# Side-chain replacements in a minibinder against a Bola-like protein

The target is a Bola-like protein from Basidiomycota.

Target sequence: MAIDTTQLEAAIRNAIPVAHLEIEDQSSGCGESYAIILVSPAFEGKNTLARHRMVNEMLKNEIAQMHAFSQVCLYLP

Starting minibinder: SPYETMKLIVKILRFFVKFIAANKDAGISKYDAMDEFMFLLEFFESTAAKLKNKKQRKELAAKFKKYAKELISILNQ

Computed backbone of the complex, before any changes:
Amino acid sequence: MAIDTTQLEAAIRNAIPVAHLEIEDQSSGCGESYAIILVSPAFEGKNTLARHRMVNEMLKNEIAQMHAFSQVCLYLP
Amino acid sequence: SPYETMKLIVKILRFFVKFIAANKDAGISKYDAMDEFMFLLEFFESTAAKLKNKKQRKELAAKFKKYAKELISILNQ
Repeated sequence: MAIDTTQLEAAIRNAIPVAHLEIEDQSSGCGESYAIILVSPAFEGKNTLARHRMVNEMLKNEIAQMHAFSQVCLYLP
Repeated sequence: SPYETMKLIVKILRFFVKFIAANKDAGISKYDAMDEFMFLLEFFESTAAKLKNKKQRKELAAKFKKYAKELISILNQ
């Protein structure tokens, strides 16, 4: 299965407020593995594990279409 | 596989370093960034414990350490 970057970006922006978003296809353009850096005010007061769990839940259908997903989640008001 | 997982952790760390270097003045907390790094470090180390191949483990650990030093240097300036 594969998902394109445009679909992934739309899913993220529909689910959470985004201060900054960087998406990198880790599979050389095949759409099978993605890394994201997500900066959001919604991460206020949450530790890294809580932020990662939140993102995994909101993107569970998109992540299911990938071989691999990795993330960095940072707070910014 | 542990080897593929370790490669992905190194790739997201490299991506993280590039992002932080480019966004030093964006107001991202160095404590937030350090917490994300510590999560990646713990994930890397727990995954490395599962990898039997010493050569692969040493190779990936060297890459991780290189990028980790870069990140910590940027965050501590």

Nothing here is measured in the laboratory: every structure and every effect is a computational prediction.

## Tyrosine in place of Lys11, glutamate in place of Ala26

In the starting design, the first template, Lys11 of helix 1 rests against the target's Gln26, and loop residue Ala26 grazes its Leu76. The mutant scores far below the template. It has no reliable modelled placement, so contacts cannot explain the drop.

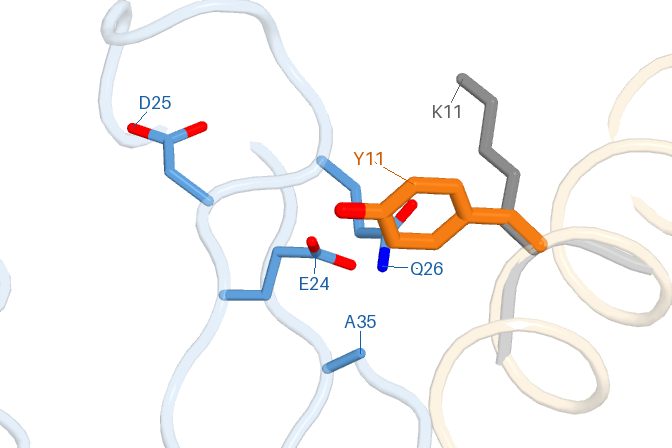
Tyrosine in place of Lys11, overlaid on the template near target Glu24 and Gln26, with the old side chain gray, the new orange and target residues blue. In every panel, a dashed line is a polar contact in that particular model; a bond that most other predictions lack is treated as absent in the text.

## Lysine in place of Tyr31, glutamine in place of Phe43

Both original residues sit on helix 2, and neither touches the target consistently. The predicted effect is strongly positive, and this mutant becomes the template. The new side chains also lack steady contacts, leaving the gain unexplained.

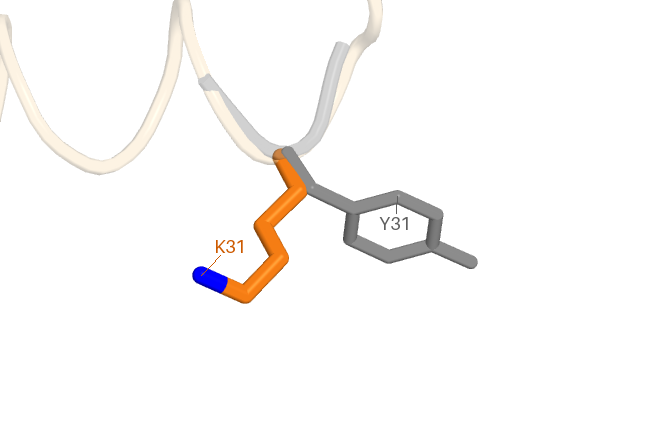
Lysine in place of Tyr31, with no target residue near enough to draw.

## Phenylalanine in place of Asp32, threonine in place of Asp35

On helix 2, Asp32 forms a salt bridge with target Arg51 and a hydrogen bond to the backbone of target Tyr75, while Asp35 brushes target Thr48. The mutant is predicted to bind much worse. Phe32 lies against target Asn47 and Arg51, and Thr35 against Thr48, but this packing probably cannot repay the lost polar bonds.

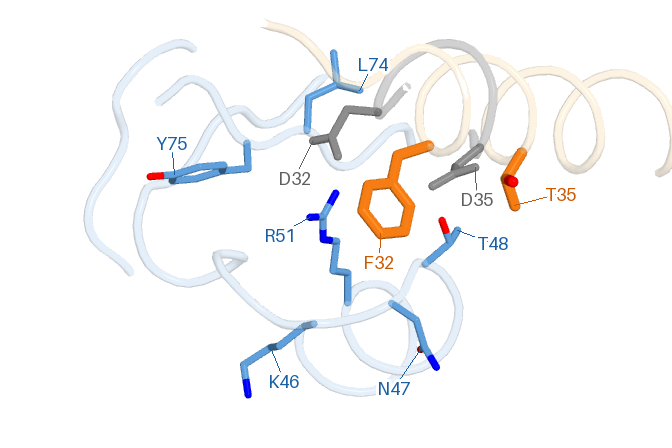
Phenylalanine and threonine in place of Asp32 and Asp35, beside target Asn47, Thr48 and Arg51.

## Glutamate in place of Ile12, glycine in place of Phe15

From helix 1, Ile12 contacts the target's strand residues Ala35, Ser70, Gln71 and Val72, and Phe15 meets its Glu24. The pair is predicted to be very harmful. Glu12 adds hydrogen bonds to the target backbone at Ile36 and Val72, while Gly15 hardly reaches target Ile37. Burying a charge is probably costly, and glycine may loosen the helix.

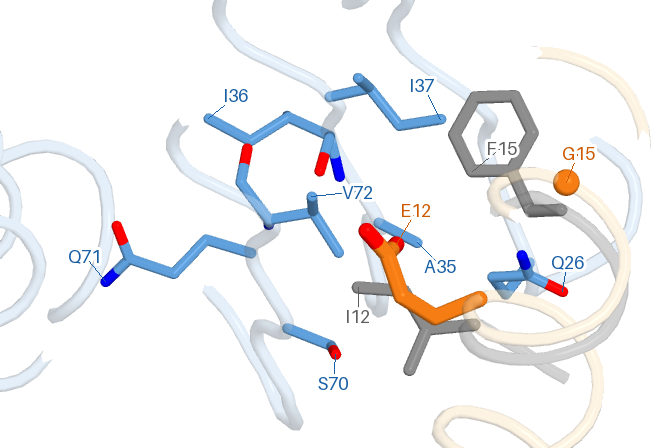
Glutamate and glycine in place of Ile12 and Phe15, facing target Ala35, Ile37 and Val72.

## Tryptophan in place of both Phe15 and Glu36

Phe15 touches target Glu24. Glu36, on helix 2, fits against the target's Thr48, Val72 and Cys73, hydrogen bonding to His52 and the Cys73 backbone. Predicted binding is far worse, and no dependable complex emerges. The bulky rings may not fit, and tryptophan cannot accept hydrogen bonds as glutamate does.

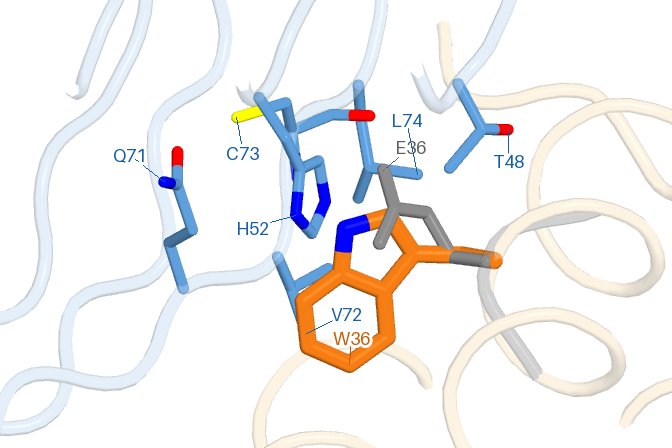
Tryptophan in place of Glu36, overlaid on the template near target His52 and Cys73.

## Alanine in place of Leu8, isoleucine in place of Glu36

Leu8, on helix 1, covers target Gln26, Ser33 and Ala68, while Glu36 bonds to target His52 and Cys73. This mutant scores far below the template and cannot be placed with confidence. Lost packing on one helix and lost hydrogen bonds on the other could both contribute.

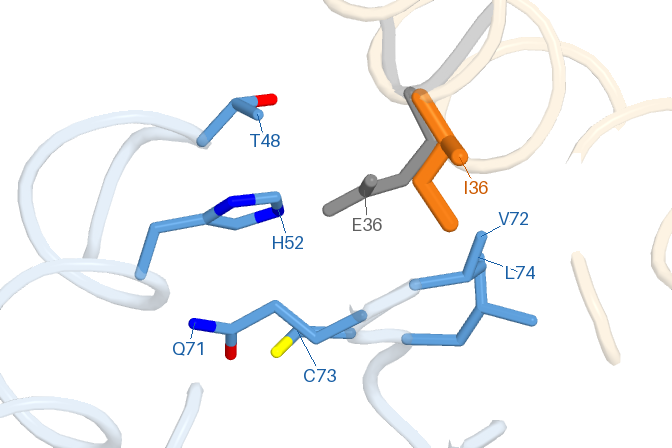
Isoleucine in place of Glu36, overlaid on the template near target Thr48 and His52.

## Tyrosine in place of Phe15, threonine in place of Phe39

Phe15 lies against target Glu24, and Phe39, on helix 2, against the target's helical residues Thr48 and His52. The predicted effect is strongly negative, and the binder's position becomes uncertain. Threonine may be too small to cover the surface beneath the Phe39 ring, although it is not tested alone.

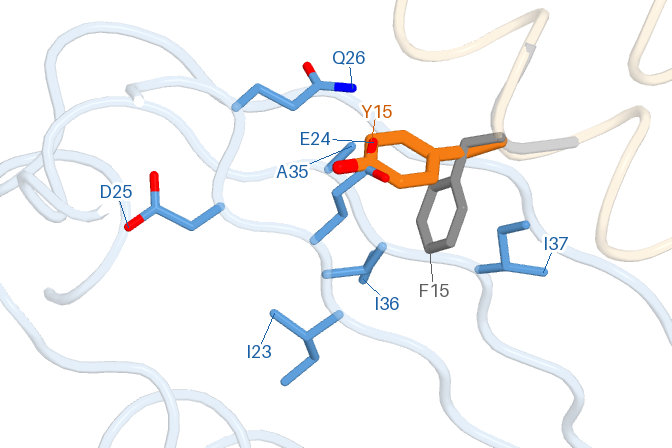
Tyrosine in place of Phe15, overlaid on the template near target Glu24 and Ile37.

## Tryptophan in place of Phe15, glutamate in place of Asp32

Phe15 contacts target Glu24, while Asp32 bonds to target Arg51 and Tyr75. The mutant is predicted to bind far worse. Yet Glu32 keeps both bonds, and Trp15 spreads over the target's strands and hydrogen bonds to its Glu22. Binder Phe19 loses target Val39, but the contacts do little to explain so large a drop.

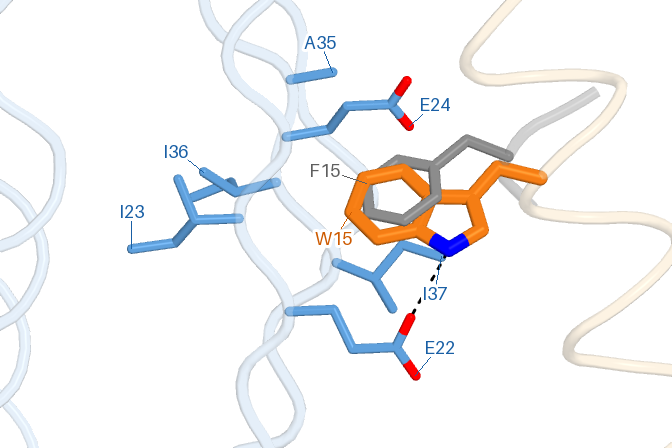
Tryptophan in place of Phe15, beside target Glu22, Glu24 and Ile37.

## Arginine in place of Phe15, isoleucine in place of Glu36

In the template, Phe15 meets target Glu24, and Glu36 bonds to target His52 and Cys73. Together the replacements are predicted to be harmful. Arg15 gains a salt bridge with target Glu22, but Ile36 offers only packing, against target Val72 and Leu74, and binder Ile12 shifts toward target Ile36 and Ile37. The missing hydrogen bonds plausibly outweigh the new charge pair.

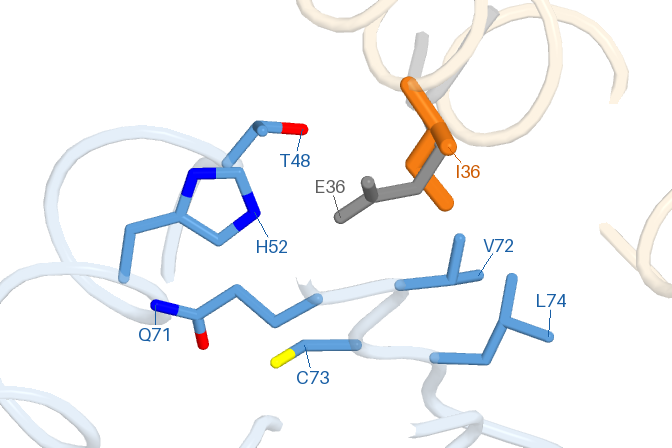
Isoleucine in place of Glu36, beside target His52, Val72 and Leu74.

## Valine in place of Phe15, leucine in place of Glu36

Aliphatic side chains replace the ring on target Glu24 and the carboxylate bonded to target His52 and Cys73. The result scores far below the template, with no trustworthy arrangement on the target. Leucine is close to glutamate in size, which hints that position 36 needs polarity, though valine may also weaken helix 1.

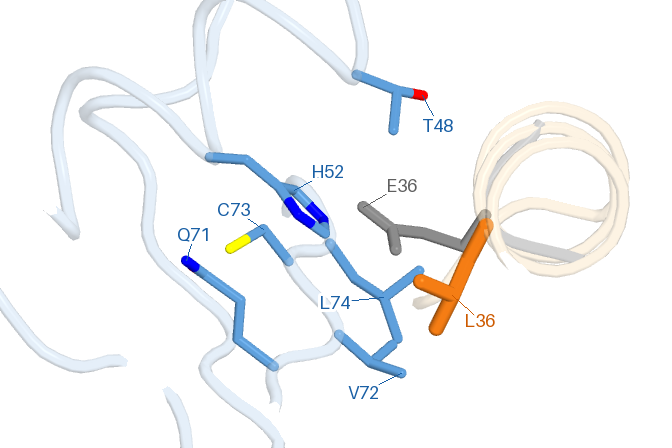
Leucine in place of Glu36, overlaid on the template near target His52 and Cys73.

## Tyrosine in place of both Phe15 and Phe16

These helix 1 neighbors touch target Glu24 and Val72, respectively. The replacements are predicted to be harmless but no help, so the template stays. Each tyrosine keeps its predecessor's partner, suggesting room for the hydroxyls. This tolerance points toward threonine at position 39 as the likelier problem in the earlier Tyr15 mutant.

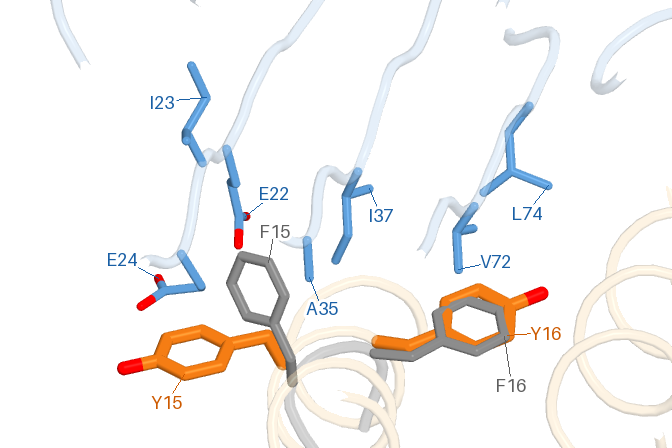
Tyrosines in place of Phe15 and Phe16, beside target Glu24 and Val72.

## Glutamate in place of Ile28, tyrosine in place of Asp32

Loop residue Ile28 nestles against target Leu74 and Leu76, and Asp32 pairs with target Arg51. The predicted effect is strongly negative, and the complex is too uncertain to inspect. Putting a charge beside leucines and removing a salt bridge are both plausible causes.

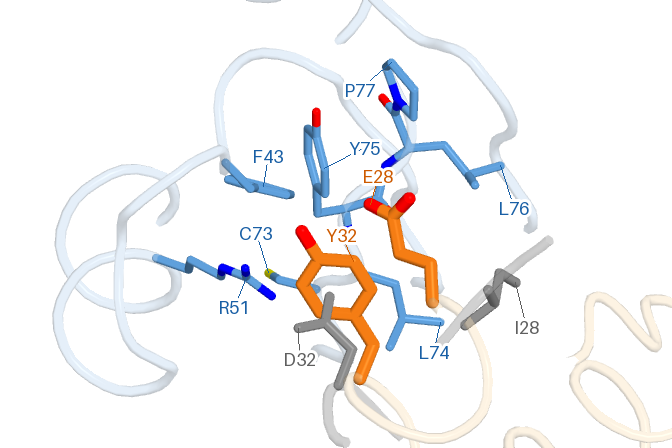
Glutamate and tyrosine in place of Ile28 and Asp32, overlaid on the template near target Arg51, Leu74 and Leu76.

## Leucine in place of Ile12, alanine in place of Phe15

Ile12 sits on target Ala35, Ser70, Gln71 and Val72, and Phe15 on target Glu24. The mutant is predicted to bind better and becomes the template. Leu12 keeps those partners and adds target Ile37, while Ala15 still reaches Glu24, although binder Ile28 loses target Leu74. Both new residues favor helices and may fit the strands more closely, but their contributions cannot be separated.

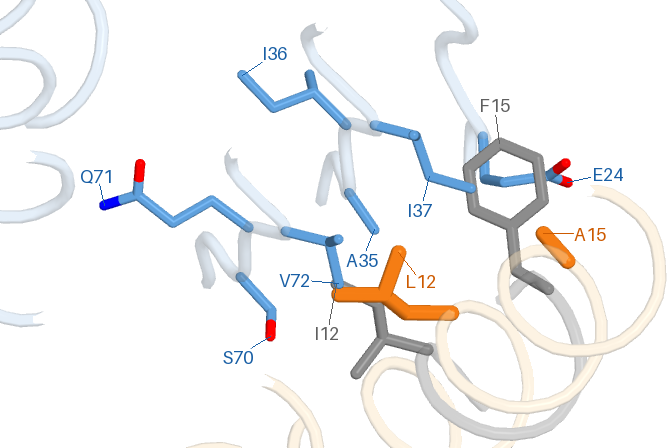
Leucine and alanine in place of Ile12 and Phe15, facing target Glu24, Ile37 and Val72.

## Methionine in place of Phe19, valine in place of Ala26

Phe19, on helix 1, spans target His20, Ile37, Val39 and Leu74, while Ala26 skims target Leu76 and Pro77. The mutant scores about level with the template and is not kept. Met19 touches target Glu22 and Ile37, and Val26 settles against Leu76. Gains nearby, including a hydrogen bond from binder Glu36 to target Thr48, may offset the lost ring.

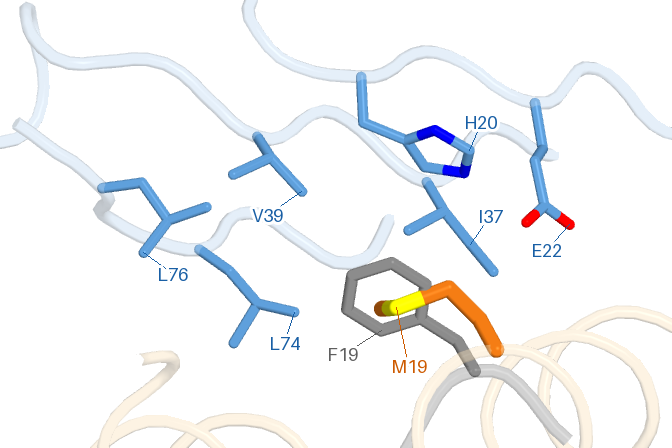
Methionine in place of Phe19, beside target His20, Glu22 and Ile37.

## Phenylalanine in place of Leu8, valine in place of Phe39

Leu8 now contacts target Gln26, Ser33, Tyr34, Ala35, Ala68 and Phe69, and Phe39 covers target Thr48 and His52. The predicted effect is negative. Phe8 trades target Ala68 and Phe69 for Ser70, Val39 retains only His52, and binder Glu4 loses its hydrogen bonds to Gln26. Either change in size could spoil the fit.

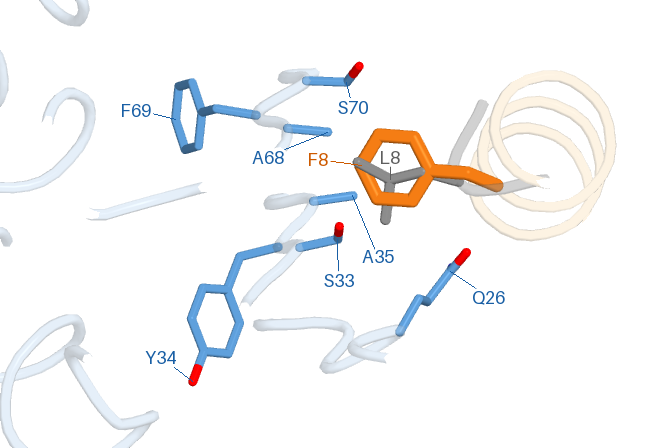
Phenylalanine in place of Leu8, among target Gln26, Tyr34 and Ser70.

## Serine in place of Ile28, aspartate in place of Glu36

Ile28 leans on target Leu76, and Glu36 bonds to target His52 and Cys73. Much worse binding is predicted, without a credible placement. Aspartate preserves the charge but may be too short to reach glutamate's partners, while serine offers little hydrophobic surface.

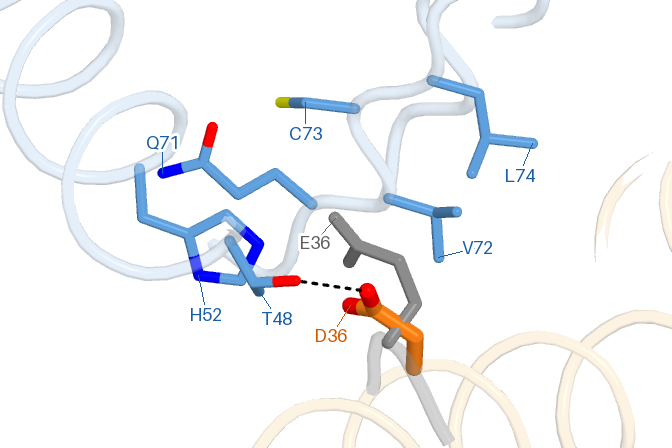
Aspartate in place of Glu36, with target Thr48, His52 and Cys73.

## Isoleucine in place of Phe16, glutamate in place of Ile28

Phe16 touches target Val72, and Ile28 target Leu76. This pair is predicted to be very harmful. Ile16 still meets Val72, but Glu28 leaves Leu76 and only grazes target Tyr75. Lost hydrophobic contact at the loop would fit all the polar replacements of Ile28, although none is tested alone.

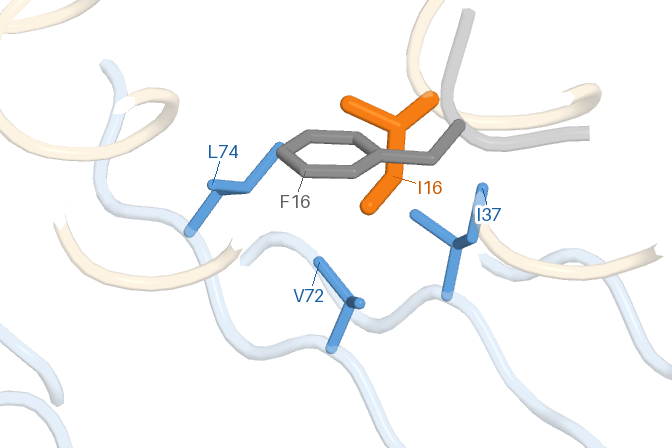
Isoleucine in place of Phe16, beside target Ile37, Val72 and Leu74.

## The resulting design and the target's preferences

The best design overall is: SPYETMKLIVKLLRAFVKFIAANKDAGISKKDAMDEFMFLLEQFESTAAKLKNKKQRKELAAKFKKYAKELISILNQ

It carries leucine in place of Ile12, alanine in place of Phe15, lysine in place of Tyr31 and glutamine in place of Phe43. It scores far above the starting design, and its interface is predicted with confidence.

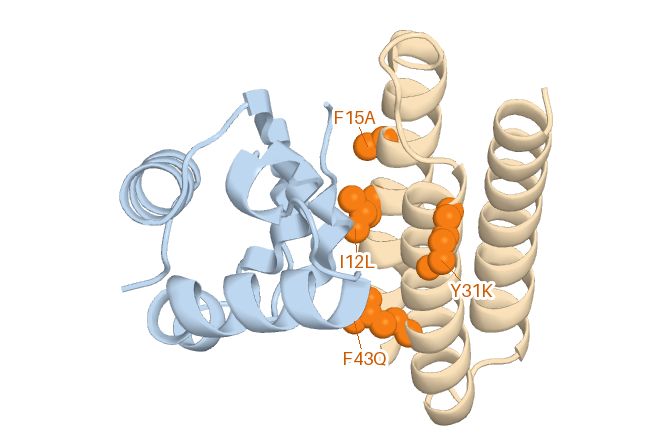
The final complex, with the target pale blue, the binder pale orange and the replaced side chains as orange spheres.

The predictions favor a binder that lays a hydrophobic face of helix 1 across the target's strands, with leucines at positions 8 and 12, an aromatic ring at 16, and phenylalanine or possibly methionine at 19. Alanine suffices at 15. In the loop, they favor hydrophobic Ile28 against target Leu76.

On helix 2, they favor Asp32 paired with target Arg51, Glu36 bonded to target His52 and the Cys73 backbone, and Phe39 over target Thr48 and His52. Binder Lys31 and Gln43 are favored together despite having no steady contacts.

Because all replacements come in pairs, the warnings are inferences. The predictions argue against replacing Glu36 or Asp32, even with the other acidic residue, and against a charge at 12, a polar residue at 28, a small side chain at 39, or glycine or tryptophan at 15.